# Mutating a minibinder against cytochrome C biogenesis protein CcdA

Target sequence (CcdA, possibly a single domain): MDKPGYVVILVTASGQAEAERIRKALLEQRRAACVNIVPGVNSAYWWQGNLESGEETLLMIKTRTSQIDEIVSLVKQVDSYTVPEIIALPIIGGNPDYLAWVDREVI

Starting minibinder, 93 residues: GVDLSRFSEPVQATFRELEALAREVERDAGVRIDADAVKTKQSGRAKFRFFVYAADGRFLLVASAETDDDGRDVPLPYLYSLDEVREILEALR

Folding the sequences together gives this model.
């Protein structure tokens, strides 16, 4: 890796209150520059051989790749899932002014 | 207060012990600690969560542990044991 990378981390939370706790923790520890909360996510998934469904809340976390492990650790402390949905997607490009801002706001 | 009615008596007793420690730590260290217990979505086990804030509301840390129905540790590598939660809280004093 010749230069730092940036990611969007997708986290699914059980509801708005949990999502807000995650966001507060991430921002105040400077683990992320920006966290969007998207309510009303209609999820369906396989669990123990059954197809289950529910309404969830999505967090979109913008940060540097170097923060992934610490963010996963923090989310696992907060969330109410035993197997929380936490995945990182690389930002392959974008507005360099925005990405520079992300870099400045994150420790 | 925390509604523990969904949990077994041993789980309730274990949480109340840690909650009492959290209240002592708040007094001694001048922090605010929000303590709660939730049933996890997949396993249904009790997860105790201790959110620690500075007096001005700034987030400091969170320490969490899961227990079985007997109030005993479930060893998960990404969470703390009950003893580790106790140690983390004590270290704030």
């Amino acid at each position: 890796m010749d230069k730092p990378g940036y990611v969007v981390i997708l986290v699914t939370a059980s509801g708005q209150a949990e999502a807000e706790r995650i966001r507060k923790a991430l921002l105040e520890q400077r683990r992320a520059a920006c966290v969007n909360i998207v309510p009303g996510v209609n999820s369906a998934y396989w669990w123990q051989g059954n197809l289950e469904s529910g309404e969830e809340t999505l967090l979109m976390i913008k940060t540097r790749t170097s923060q992934i492990d610490e963010i996963v650790s923090l989310v696992k402390q907060v969330d109410s899932y035993t197997v929380p949905e936490i995945i990182a997607l690389p930002i392959i490009g974008g507005n360099p002014d925005y990405l520079a801002w992300v870099d400045r706001e994150v420790i | 207060g925390v509604d523990l009615s969904r949990f077994s008596e041993p789980v309730q007793a274990t949480f109340r012990e840690l909650e009492a420690l959290a209240r002592e730590v708040e007094r001694d260290a001048g922090v605010r600690i929000d303590a709660d217990a939730v049933k996890t979505k997949q396993s249904g086990r009790a997860k105790f969560r201790f959110f620690v804030y500075a007096a001005d509301g700034r987030f400091l840390l969170v320490a969490s542990a899961e227990t079985d129905d007997d109030g005993r540790d479930v060893p998960l590598p990404y969470l703390y044991s009950l003893d580790e939660v106790r140690e983390i809280l004590e270290a704030l004093r």

The site on the target combined a helical surface (E18 to Q29, and K76 to V78), a loop (D79 to T82) and the strand residue W47. The starting binder met it with three strands and several loops.

Nothing was measured in the lab: every structure and outcome was a computed prediction. Each mutant was compared with the parent sequence, the best design up to that point, and its mutations were carried forward only if it ranked higher.

## 1. K41->L/F51->D

The K41->L/F51->D mutant ranked far lower than the starting design. Binder K41 had shared a backbone hydrogen bond with target S80 and rested against Y81 beside it, while binder F51 lay against target R21 and V78. The mutant could not be placed reliably on the target. Aspartate might complement an arginine, but it is a poor cover for valine. That may have contributed, although the two mutations were not separated.

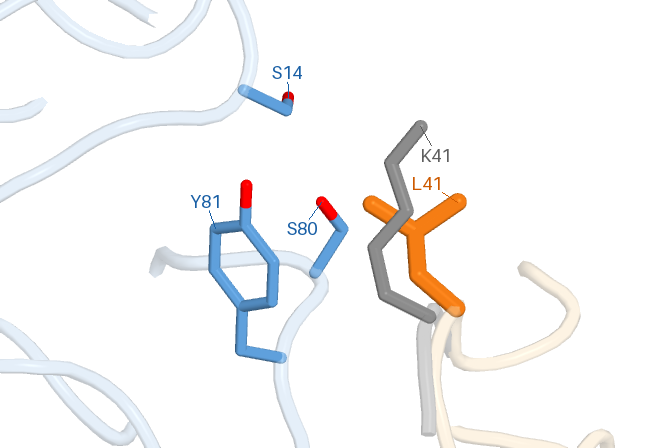
Binder K41->L near target S14, S80 and Y81, with the old side chain in gray, the new one in orange and target residues in blue. The close-ups each come from a single predicted structure, whose polar contacts are dashed; the discussion ignores those that don't recur across predictions.

## 2. S43->D

S43->D was predicted to boost binding. In this binder loop, serine had hydrogen-bonded to target T82, whereas aspartate nestled against it. Elsewhere, binder K41 gained close contact with target S80, and binder R49 and V62 with target V78. The new charge formed no salt bridge, so the benefit may have come from a snugger overall fit. D43 entered the parent sequence.

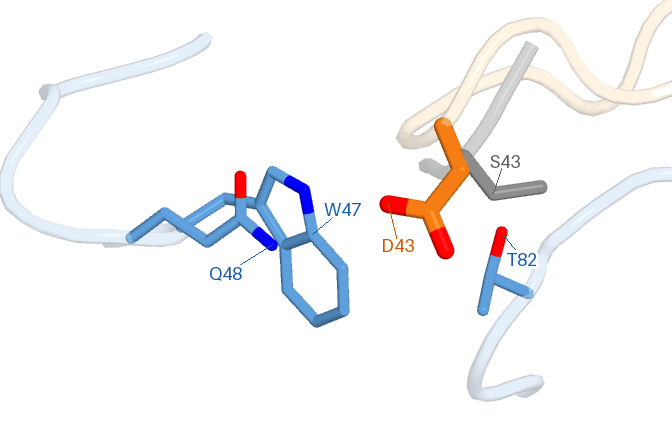
Binder S43->D with target W47, Q48 and T82.

## 3. Q42->I/R45->Y

Predicted affinity decreased sharply with Q42->I/R45->Y. Binder Q42 had leaned on target W47 and T82 and hydrogen-bonded to the latter's backbone, while binder R45 only grazed that threonine. The mutant gave no trustworthy complex. Isoleucine's side chain cannot hydrogen-bond, which made the loss of glutamine the likelier, though unproven, cause.

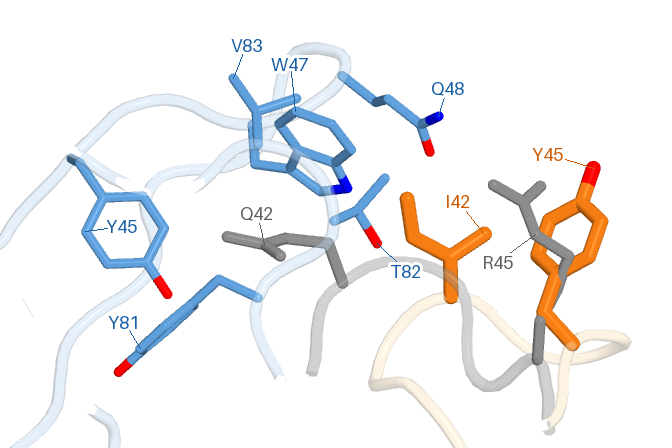
Binder Q42->I/R45->Y, overlaid on the parent's pose, near target W47, Y81 and T82.

## 4. F59->I/L60->A

F59->I/L60->A came out far behind in the prediction. Binder F59, in a loop, had spread across the target's helical K24, A25, E28 and Q29, and the backbones of binder F59 and L60 had hydrogen-bonded to target E28 and Q29, respectively. How the mutant would sit was uncertain. Smaller side chains may have covered less of the helix or given that stretch of backbone less support.

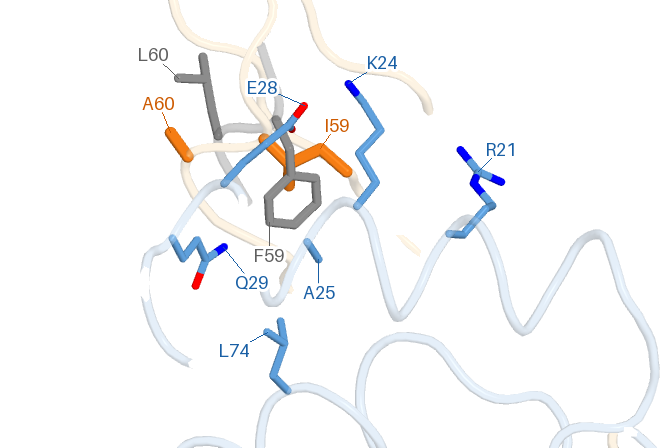
Binder F59->I/L60->A beside target K24, A25, E28 and Q29.

## 5. Q42->T/F51->Q

The Q42->T/F51->Q mutant was predicted to bind much worse. In the parent sequence, binder Q42 reached target W47 and T82, and binder F51 covered target R21 and V78. No dependable arrangement emerged after the change. Threonine has less reach than glutamine, and glutamine lacks phenylalanine's broad nonpolar face, so either mutation could have been responsible.

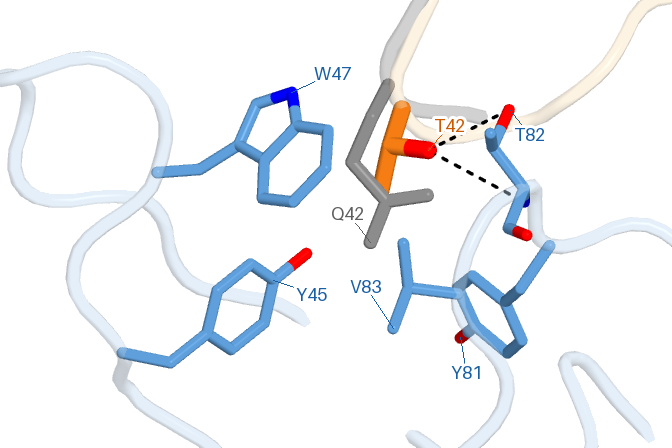
Binder Q42->T among target W47, Y81, T82 and V83.

## 6. R49->L/L79->N

R49->L/L79->N was predicted to diminish binding greatly. Binder R49, on the second strand, had formed a salt bridge with target E18 and a hydrogen bond to the backbone of target V78. Leucine kept only the nonpolar contact with that valine. Binder L79 had rested against target Q77, whereas asparagine merely brushed target K76 and Q77.

Binder D43 and K47 gained hydrogen bonds to target T82 and Q77, but binder L60 lost its bond to target Q29, and binder K41 and D43 sat less snugly on the target loop. Removing a positive charge near target R21 apparently did not offset the losses.

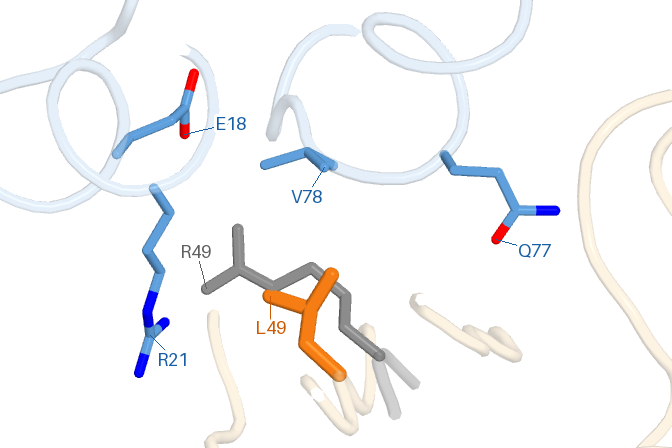
Binder R49->L facing target E18, R21, Q77 and V78.

## 7. K41->I/S64->G

With K41->I/S64->G, the design ranked far lower. Binder K41 had lain along target S80 and Y81, and binder S64 had both touched and hydrogen-bonded to target Q77. The mutant's contacts could not be assigned with confidence. Branched isoleucine may have distorted the binder's loop, or flexible glycine may have loosened its third strand while removing a hydroxyl.

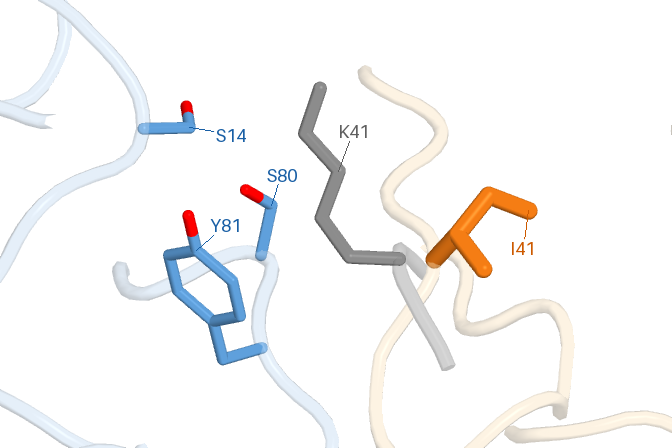
Binder K41->I, superimposed on the parent's pose, with target S14, S80 and Y81.

## 8. R45->Y/A63->F

R45->Y/A63->F came out ahead in the prediction. Binder R45 had skimmed target T82, and tyrosine found no lasting partner on the target. Binder position 63 made only glancing contact with target Q77 before and after, and binder K41 lost some contact with target S80. These contacts did not explain the gain. Aromatic residues often suit strands and might have steadied the binder's sheet, but neither could be credited alone. Both were carried forward.

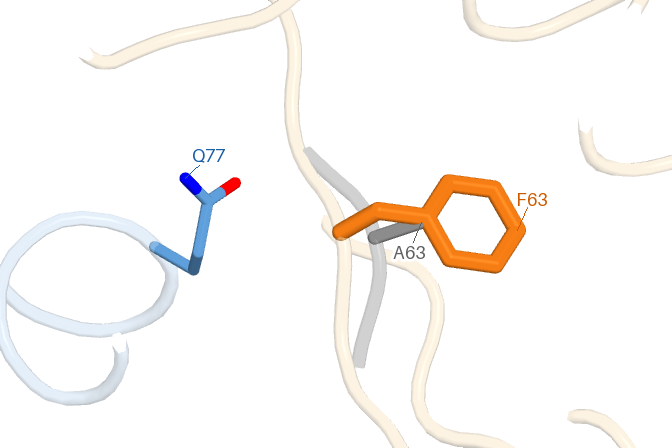
Binder A63->F near target Q77.

## 9. K41->F

K41->F caused a large decrease in predicted affinity. The binder's lysine had lain against target Y81, with a backbone hydrogen bond to target S80, but with phenylalanine no convincing complex was predicted. This single mutation showed that the side chain mattered, even though the hydrogen bond came from the backbone. A slender, flexible chain with a charged tip probably fitted beside the target loop better than a rigid ring.

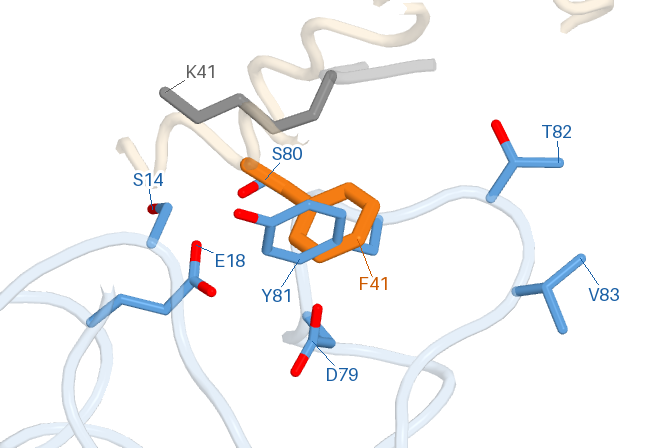
Binder K41->F, laid over the parent's pose, near target S14, E18, S80 and Y81.

## 10. T14->A

T14->A left predicted binding about the same. Neither residue made steady contact with the target from this spot in the binder's first helix, which probably explained the tolerance. The parent sequence kept T14.

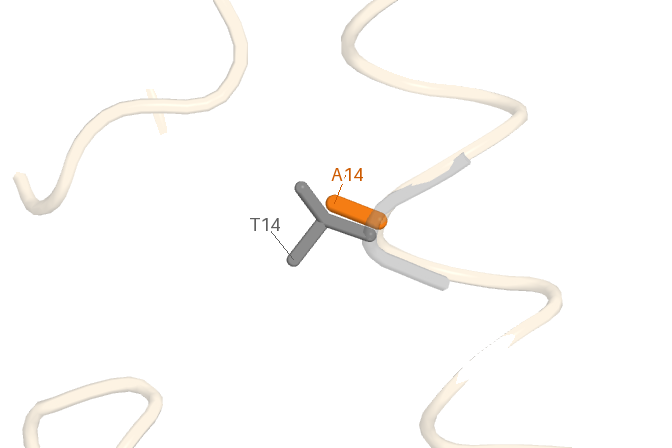
Binder T14->A, with no target residue near enough to show.

## 11. L60->F/Y78->F

The L60->F/Y78->F mutant fell far behind in the prediction. Binder L60 and Y78 had hydrogen-bonded through their backbones to target Q29 and Q77, and the tyrosine had also leaned on target K76. The mutant's position on the target was unresolved. Phenylalanine could in principle keep both backbone bonds, so added bulk at binder position 60 or the missing hydroxyl at 78 may have acted indirectly.

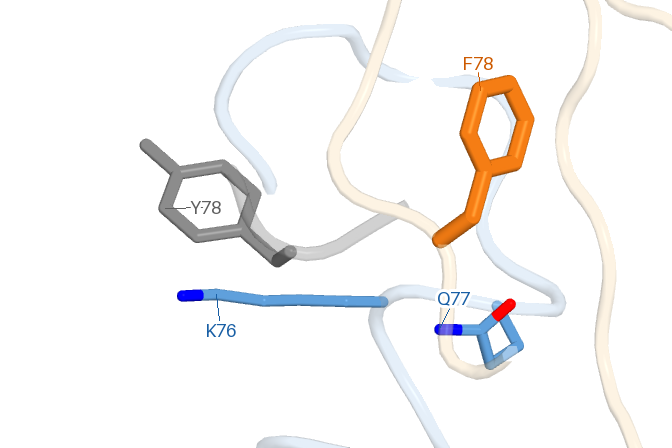
Binder Y78->F, overlaid on the parent's pose, beside target K76 and Q77.

## 12. K41->R/F63->L

K41->R/F63->L ranked much lower than the parent sequence. Binder R41 kept lysine's contacts with target S80 and Y81, and binder L63 grazed target Q77 as phenylalanine had. Binder F59 traded contact with target E28 for target L74. Such small shifts did not account for the drop, and it remained unclear which mutation was responsible.

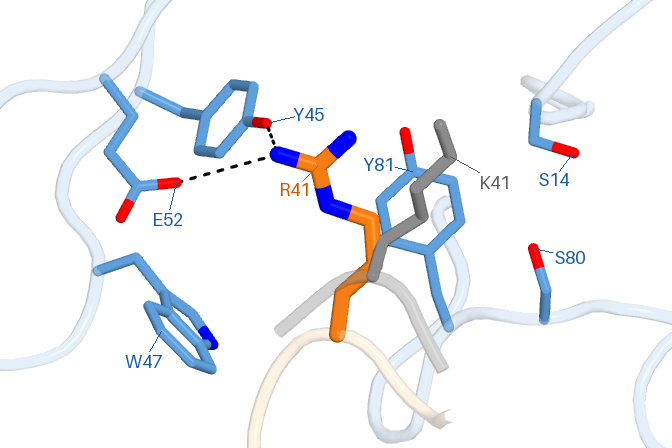
Binder K41->R with target S14, W47, E52, S80 and Y81.

## 13. E66->S/Y78->G

Predicted affinity increased with E66->S/Y78->G. Binder position 66 had no steady target contact in either form. Binder G78 gave up the ring's contact with target K76 but preserved the backbone hydrogen bond to target Q77. Meanwhile, binder L76 settled against target T82 as binder D43 lost its snug fit there. Glycine may have let the loop adjust, though removing the charge at binder position 66 could also have helped. Both mutations joined the parent sequence.

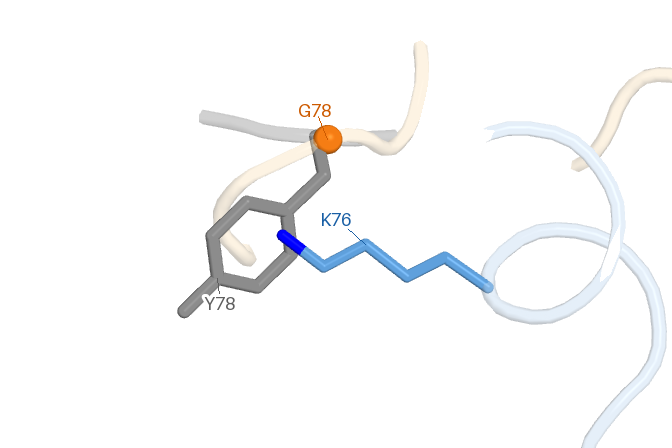
Binder Y78->G next to target K76.

## 14. K41->H/G57->D

K41->H/G57->D was predicted to bind far worse. Binder K41 had touched target S14 and Y81 and kept its backbone bond to target S80, while binder G57 lay at the fringe of target K24 and E28. The mutant had no reliable placement. Histidine may have fitted poorly, as phenylalanine seemed to, or aspartate may have strained the binder's loop or been repelled by target E28.

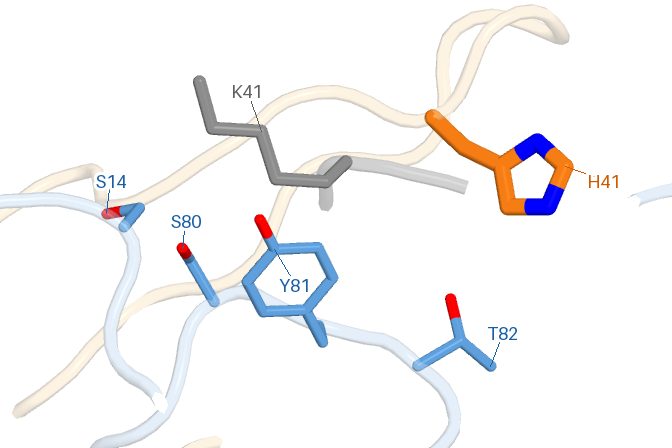
Binder K41->H, superimposed on the parent's pose, near target S14, S80, Y81 and T82.

## 15. R49->N/G78->H

For R49->N/G78->H, predicted affinity decreased steeply. Binder R49 had linked target E18 with the backbone of target V78, and binder G78 had hydrogen-bonded to target Q77. The new complex was too uncertain to interpret. Asparagine, like leucine earlier, lacks the charge and reach for the salt bridge, suggesting a shared cause, although each came with a second mutation.

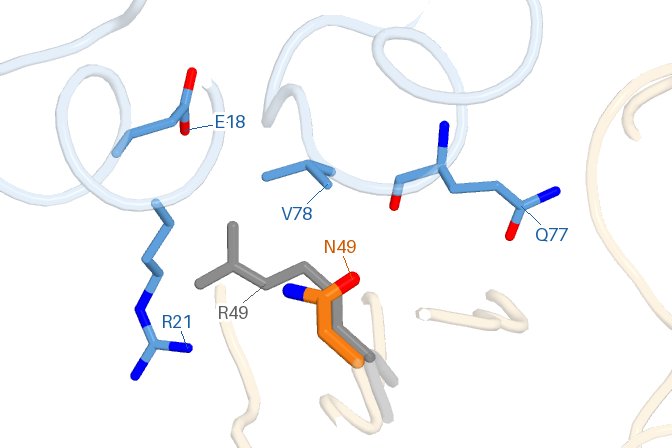
Binder R49->N opposite target E18, R21, Q77 and V78.

## 16. E84->Q

E84->Q ranked about level with the parent sequence. This position in the binder's second helix had no lasting contact with the target, charged or neutral. Binder D43 regained close contact with target T82 to no evident benefit, and the mutation was not kept.

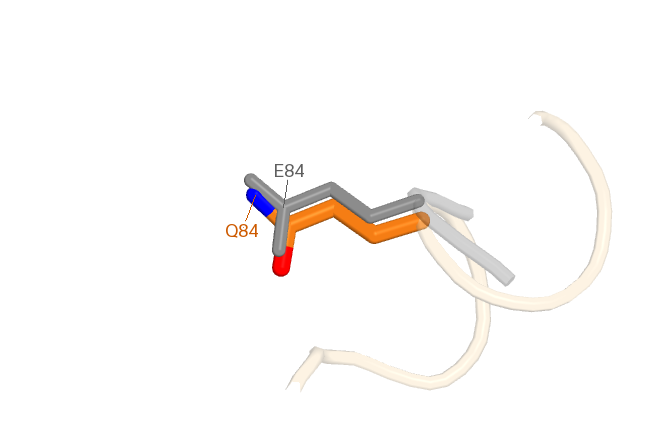
Binder E84->Q, with no target residue close enough to draw.

## The final design and what the target favored

The best design was mutant 13: GVDLSRFSEPVQATFRELEALAREVERDAGVRIDADAVKTKQDGYAKFRFFVYAADGRFLLVFSASTDDDGRDVPLPGLYSLDEVREILEALR

It carried S43->D/R45->Y/A63->F/E66->S/Y78->G, ranked far higher than the start and had a confidently predicted interface.

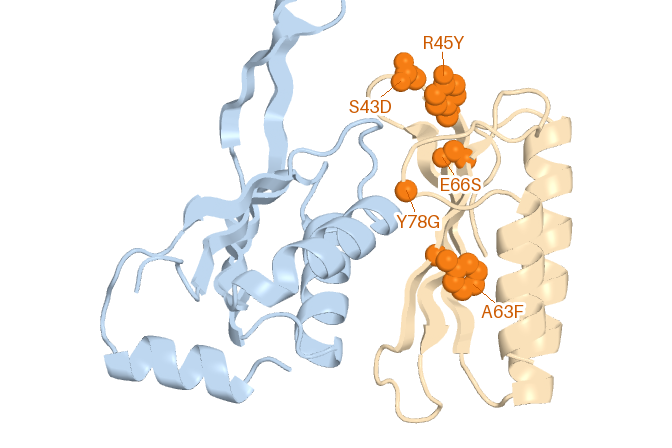
The whole final complex, with the target in pale blue, the binder in pale orange and side chains that differ from the start as orange spheres.

Along the target's loop, the predictions favored a flexible lysine at binder position 41 against target S80 and Y81, a long polar glutamine at 42 reaching target W47 and the backbone of T82 and V83, and aspartate over serine at 43 beside target T82. On the helices, they favored binder R49 paired with target E18, aromatic binder F51 over target R21 and V78, and aromatic binder F59 across target A25, E28 and Q29. Binder V62, S64, G78, L79 and Y80 surrounded target Q77 with hydrogen bonds and close contacts. Binder D34 and D36 formed salt bridges with target R21, and binder K47 bonded to the target's backbone, though none of these three was varied.

The predictions disfavored phenylalanine at binder position 41, and every other replacement there also came in a much lower-ranked mutant. On the weaker evidence of paired mutations, they argued against removing the charge at binder position 49, shortening 42, making 51 or 79 polar, shrinking 59 or 64, or resizing 60. The favored designs kept all these side chains and changed residues around them.